Q: The target is a DUF4254 domain-containing protein from an unclassified Actinomadura: MGNPPTTGLTAETRELLTLIRDALDLPYAATPDGHERRKLLRNDNATRVVATLERVLEDETDLAIEVRVLRTILATDPVDYVTKDGEAGR

The starting binder is an antibody Fv: VH: EVQLQQSGPELVKPGASVKISCKASGYISTIRRLNWVKQSPEKSLEWIGEMYIRTRYTTYNQNFKAKATLTVDQSSSTAYMQLKSLTSEDSAVYYCARIRRLKKGVKRTAMDVWGTGTTVTVSS VL: DIQMTQSPASLSASVGATVTITCRTSENIKNYLAWYQQRQGKSPQLLVYAASYLADGVPSRFSGSGSGTQYSLKINSLQSEDVARYYCQHSVLYPFTFGGGTQLEIK

Modelled complex:
């Protein structure tokens, strides 16, 4: 009769890591113009993620707040290119 | 102790641009996050944007994205804000300010050092 | 954007009085609130951070309180040098916003 397993990430930590993954792993574009937009958006998102990590690591901010900050920032600059349905990366 | 010295007053014509400087005592790289604030009689204090000095990442208030550009020159320990396409509504006092966490274990930041202020007057 | 409603817009009180300035927010800002003092012709100066922590060098007659959507700055034993404009400000989400300010005068 063993102890229950310890839980993994906290809910806030998991949510933050999910946002970071989704901000960087953008869907593939259907067109060359879309590919260029995807590149630019991914670069912008990377700088947003670095800023979030600096606040978490250096300012010790509340993770729930940082989830909301990042979600809000990403919502103002969403994927705006036509995506390629079902295709793996090129 | 960080001090932020801003450039002097500017009198400019509509349609022109102005570049306001904010010089940090010591190395500006000791400032992680630098903010800019507009003070006008009509709208009191408005946050313009923030730059993370090390990475140059900048977040703008939507109302100022088309108006303001934030830059930094680390060799001169000076941050800049350029305002373009000036109108009378841009007449204001502009401040730079350091935002930081002031106490370990307190997860909140505040603007603890403010620049000396730069008055911009746009005349016809 | 988070709205910061500061009241009163102006107030006048005698030296020695106790005054309270209030800041209401359109949503819970979780104590990401600062108070600033600006004397005429000067830059703003930090008084209170994290809703209730006094910045270094600020007299103990100043105090901040509140939580959630309502915050207050209290000045006990009002002094003549306290004549200034006072602002609340949140830093919980972008954009950061300020209250409209409160002008304090001595009568």

Where do they meet?

A: On a mostly helical surface. The target's acidic loop, including E58, D59 and E60, faces basic heavy-chain residues, while its I65, R68, V69 and I73 face the light chain. HC and LC mark the binder's heavy and light chains, each numbered sequentially rather than by an antibody scheme. Every structure and binding effect here is computed, not measured.

Q: For the first round, how does LC L93D affect affinity?

A: Predicted affinity increases, making this the best design so far. The leucine rests against target R68 and V69. Aspartate keeps those contacts and adds a salt bridge to R68 and a hydrogen bond to target T72, which probably explains the gain. Elsewhere, HC K65 pairs with target D77.

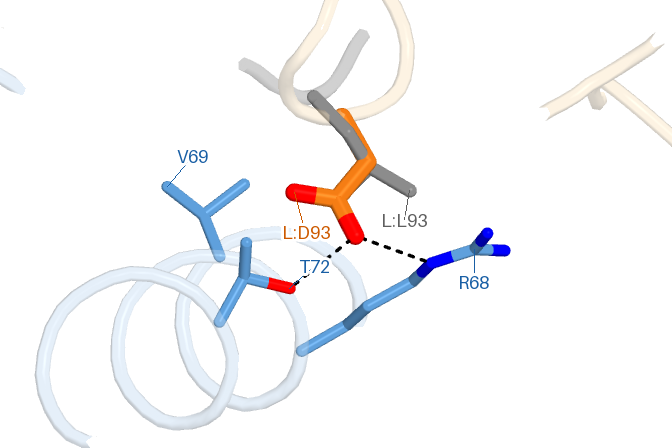
LC L93D, with the old side chain gray, the new one orange, and target R68, V69 and T72 blue. The close-ups each come from a single predicted structure, whose polar contacts are dashed; a bond that most other predictions lack is treated as absent in the text.

Q: Does LC E27V weaken binding?

A: Yes, severely, in the prediction. Glutamate forms a salt bridge with target R68, which valine cannot do. That is a plausible cause, but no reliable structure emerges to confirm it. The glutamate stays.

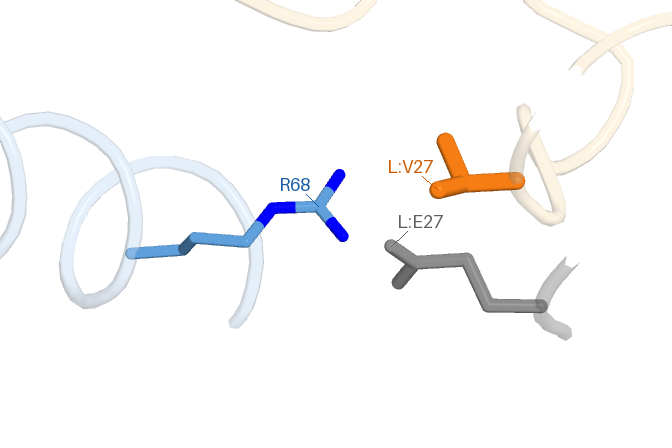
LC E27V beside target R68.

Q: Should LC E27D and LC Y94S go into affinity maturation together?

A: No, they are predicted to undermine binding badly. Aspartate keeps the charge but has less reach toward target R68, and serine removes the ring lying against target V69 and I73. The variant cannot be placed with confidence, and either mutation could be responsible.

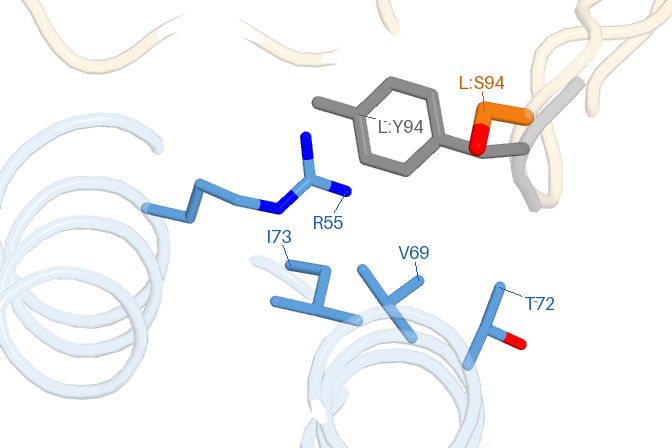
LC Y94S, overlaid on the earlier pose, with target R55, V69, T72 and I73.

Q: Where does LC E27R stand relative to the best design so far?

A: Behind it in predicted binding. The salt bridge to target R68 gives way to two neighbouring positive charges, which presumably repel. The binder also shifts, with HC R32 and HC R33 trading their salt bridges from target D59 to E60.

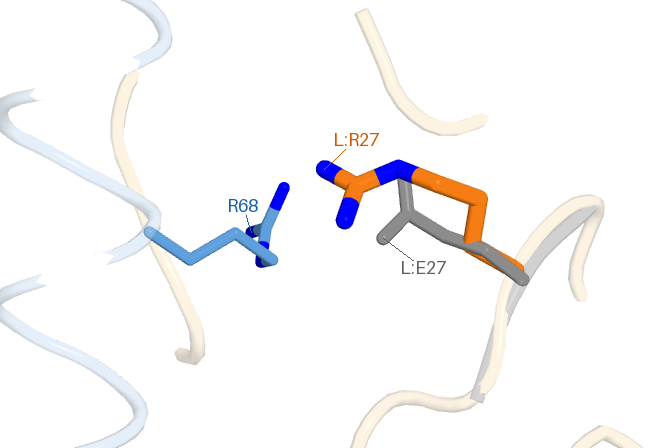
LC E27R and target R68, with the old binder overlaid on the new pose.

Q: Does HC Y57W leave the target bound more firmly?

A: No, about as firmly in the model, so tyrosine stays. Both rings lie against target T47, R48 and A51. Tryptophan also reaches target I73, without evident benefit.

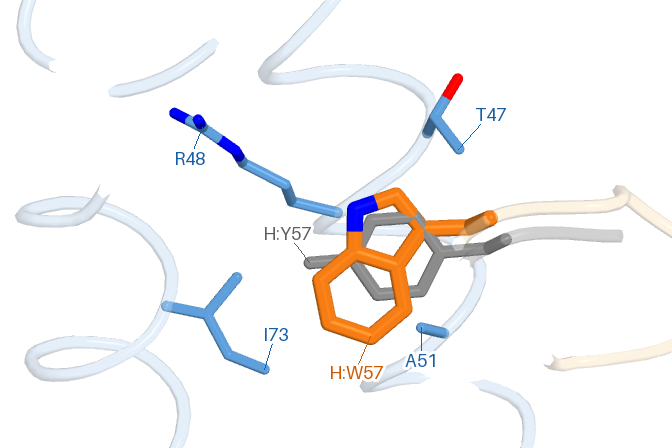
HC Y57W with target T47, R48, A51 and I73.

Q: Does LC D93N outperform the best design so far?

A: No, it is predicted to underperform. Asparagine is similar in size but neutral. It loses the salt bridge to target R68 and the hydrogen bond to T72, only grazing V69 as the binder shifts. The charge appears to matter in this setting.

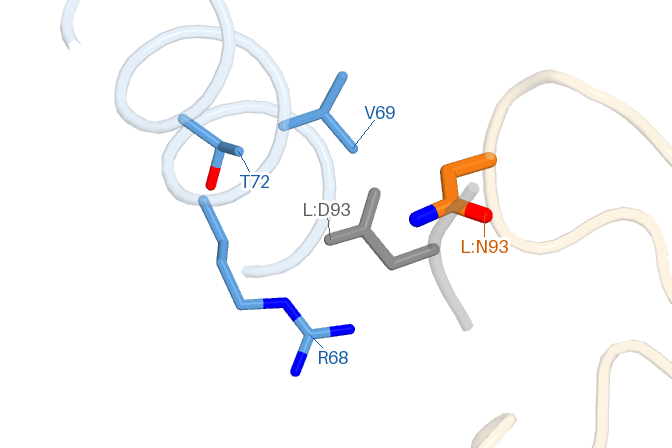
LC D93N with target R68, V69 and T72.

Q: What does LC D93W do to affinity?

A: Computed affinity falls sharply. Tryptophan still leans on target R68, but gives up the salt bridge and the contacts with V69 and T72. Neighbouring LC Y94 also loses target V69, so the mutation may disturb local packing too.

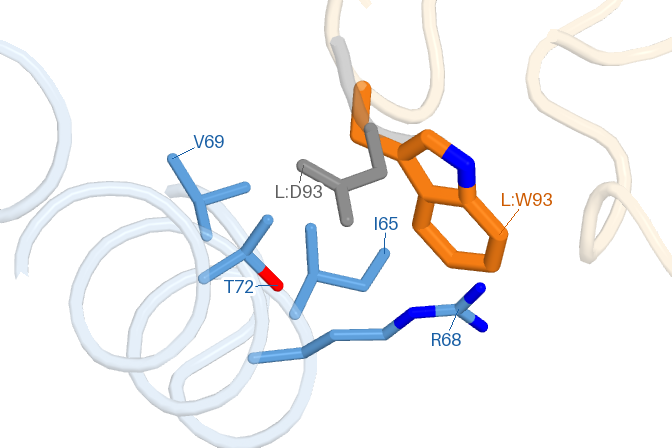
LC D93W with target I65, R68, V69 and T72.

Q: Does LC E27Y weaken binding?

A: Yes, predicted binding is far weaker. There is no dependable structure to inspect, but a neutral ring cannot replace the salt bridge to target R68, echoing the valine round.

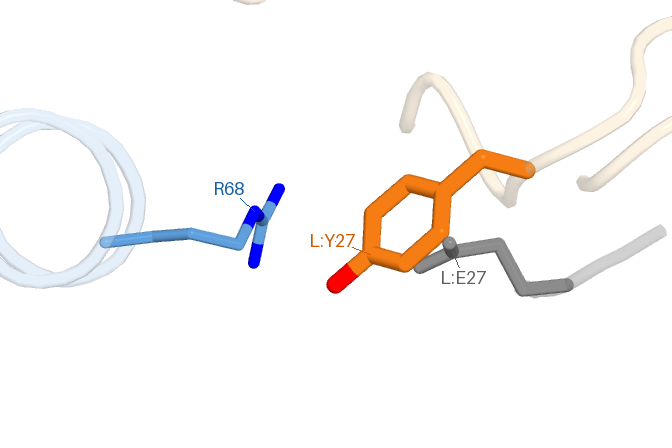
LC E27Y beside target R68.

Q: Should HC R54S and LC Y94R be taken forward?

A: No, they are expected to damage binding greatly. Serine cannot keep the salt bridge to target E54, and arginine puts a charge where tyrosine covers the target's hydrophobic V69 and I73. The binder's placement is uncertain, and the two effects cannot be separated.

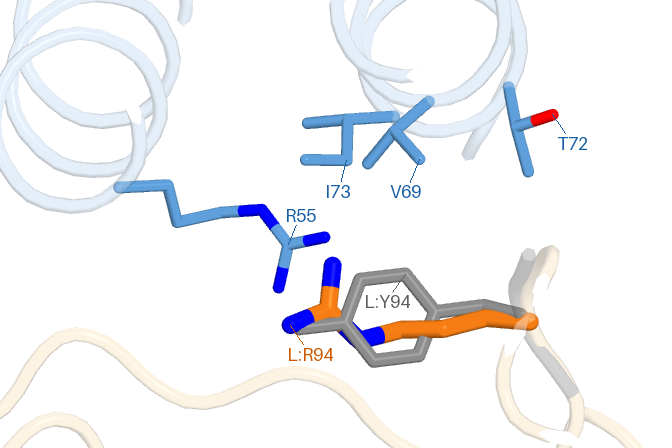
LC Y94R, overlaid on the earlier pose, with target R55, V69, T72 and I73.

Q: Where does HC Y57F with HC R101K stand?

A: Ahead in predicted binding, so both join LC L93D in the best design so far. Phenylalanine keeps tyrosine's contacts and adds target I73. Lysine retains arginine's hydrogen bond to the target's D59 backbone, but its salt bridge goes to E58 instead of E60.

Other charges rearrange too: HC R32 pairs with target E58 and LC K30 with target D62, while HC R32 and HC R33 lose their bridges to target D59. Neither mutation can be credited alone.

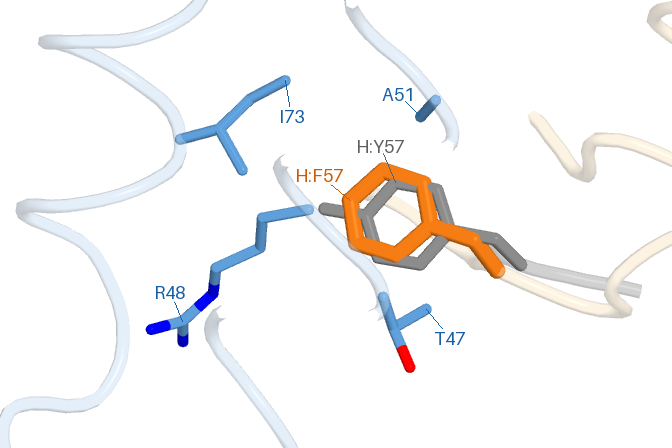
HC Y57F with target T47, R48, A51 and I73.

Q: Does HC F57L hold the target more firmly?

A: No, less firmly, as modelled. Leucine keeps target T47 and R48 but loses A51 and I73, and the bridge from HC K101 to target E58 disappears. An aromatic ring seems to span this patch better.

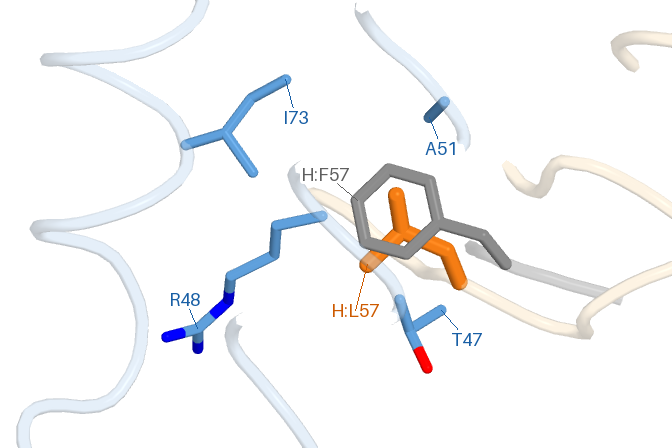
HC F57L with target T47, R48, A51 and I73.

Q: Does HC R32K outperform the best design so far?

A: No, they are predicted to perform alike, and arginine stays. Lysine gives up the packing against target E58 but preserves the salt bridge, suggesting that either positive side chain serves.

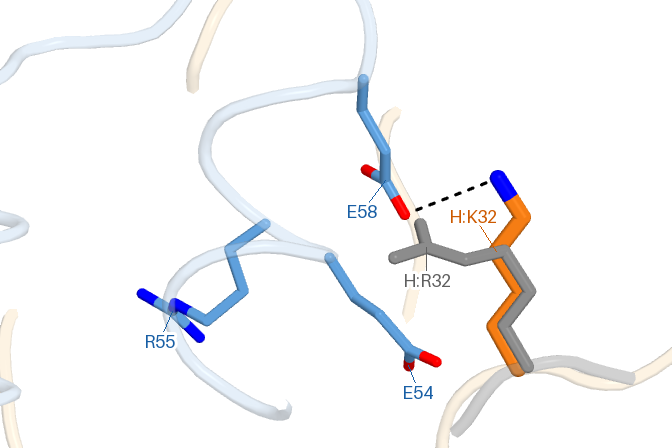
HC R32K with target E54, R55 and E58.

Q: How do LC K30R and LC D93Y together affect affinity?

A: There is no discernible predicted effect, so neither is kept. LC R30 still touches target I65 but lacks lysine's bridge to D62. LC Y93 lies against target I65 and R68, without aspartate's salt bridge or hydrogen bond.

Meanwhile, the heavy chain loses its bridges to target E58, and HC R32 and HC R33 regain theirs to target D59. The new contacts may offset the losses, though they don't clearly explain the tie.

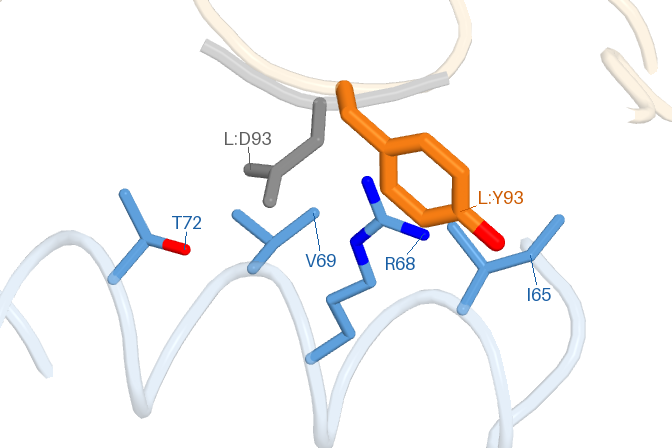
LC D93Y with target I65, R68, V69 and T72.

Q: Does HC K107R with LC E27I weaken binding?

A: Yes, by a large predicted margin, and no trustworthy pose results. HC K107 lies along target E60, T61 and D62, and arginine preserves its charge, whereas isoleucine removes the acid facing target R68. Earlier rounds make LC E27I the likelier cause, but this one doesn't isolate it.

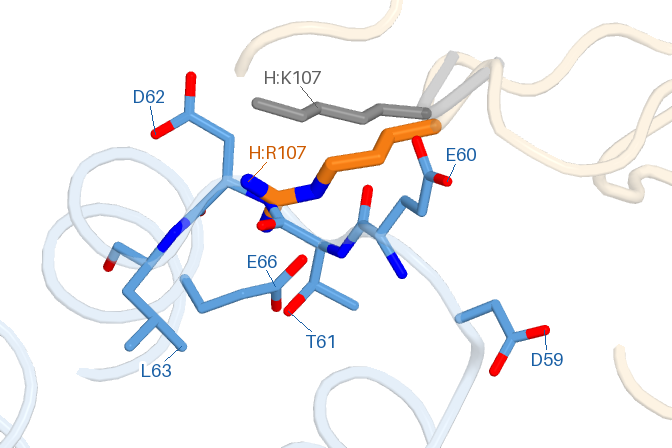
HC K107R, overlaid on the earlier pose, with target D59, E60, T61, D62, L63 and E66.

Q: Should HC T55V be taken forward?

A: Yes, it is predicted to boost binding, and it is kept. Threonine only brushes target V50 and E54, while valine settles against V50. Swapping a hydroxyl for a methyl group probably suits that hydrophobic neighbour.

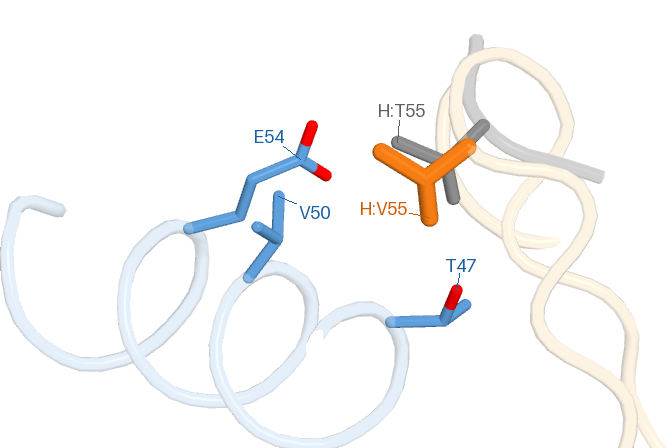
HC T55V with target T47, V50 and E54.

Q: Which design is best overall?

A: The one carrying LC L93D, HC Y57F, HC R101K and HC T55V: VH: EVQLQQSGPELVKPGASVKISCKASGYISTIRRLNWVKQSPEKSLEWIGEMYIRVRFTTYNQNFKAKATLTVDQSSSTAYMQLKSLTSEDSAVYYCARIRKLKKGVKRTAMDVWGTGTTVTVSS VL: DIQMTQSPASLSASVGATVTITCRTSENIKNYLAWYQQRQGKSPQLLVYAASYLADGVPSRFSGSGSGTQYSLKINSLQSEDVARYYCQHSVDYPFTFGGGTQLEIK

Its predicted binding is far better than the starting design's, with moderate confidence in the modelled interface.

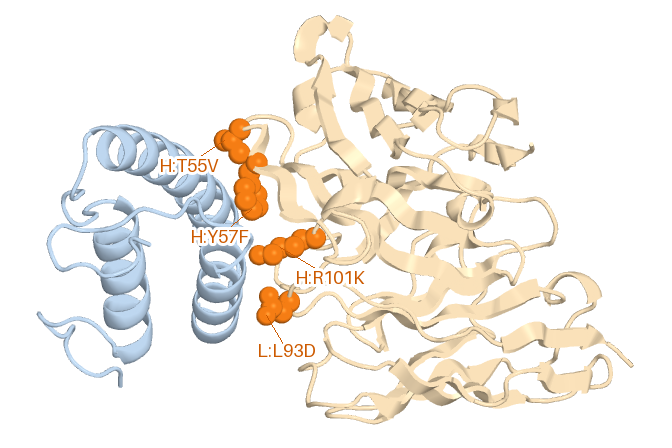
The final complex, with the target pale blue, the binder pale orange, and side chains that differ from the start as orange spheres.

Q: What does this target want from a binder?

A: The predictions favor acids facing target R68. Glutamate at LC 27 is the clearest case, since every variant replacing it fares worse. At LC 93, aspartate beats leucine, asparagine and tryptophan, although tyrosine ties when accompanied by LC K30R.

They favor positive side chains opposite the target's acids: arginine or lysine at HC 32 and, in the best design, lysine at HC 101, both facing target E58. HC R54, HC K65 and LC K30 pair with target E54, D77 and D62 respectively, though none is tested alone.

For packing, they favor valine at HC 55 against target V50, an aromatic ring at HC 57, and probably tyrosine at LC 94 over target V69 and I73, though it is only changed alongside other mutations. The substitutions to avoid are neutral or positive residues at LC 27, asparagine or tryptophan at LC 93, and leucine at HC 57.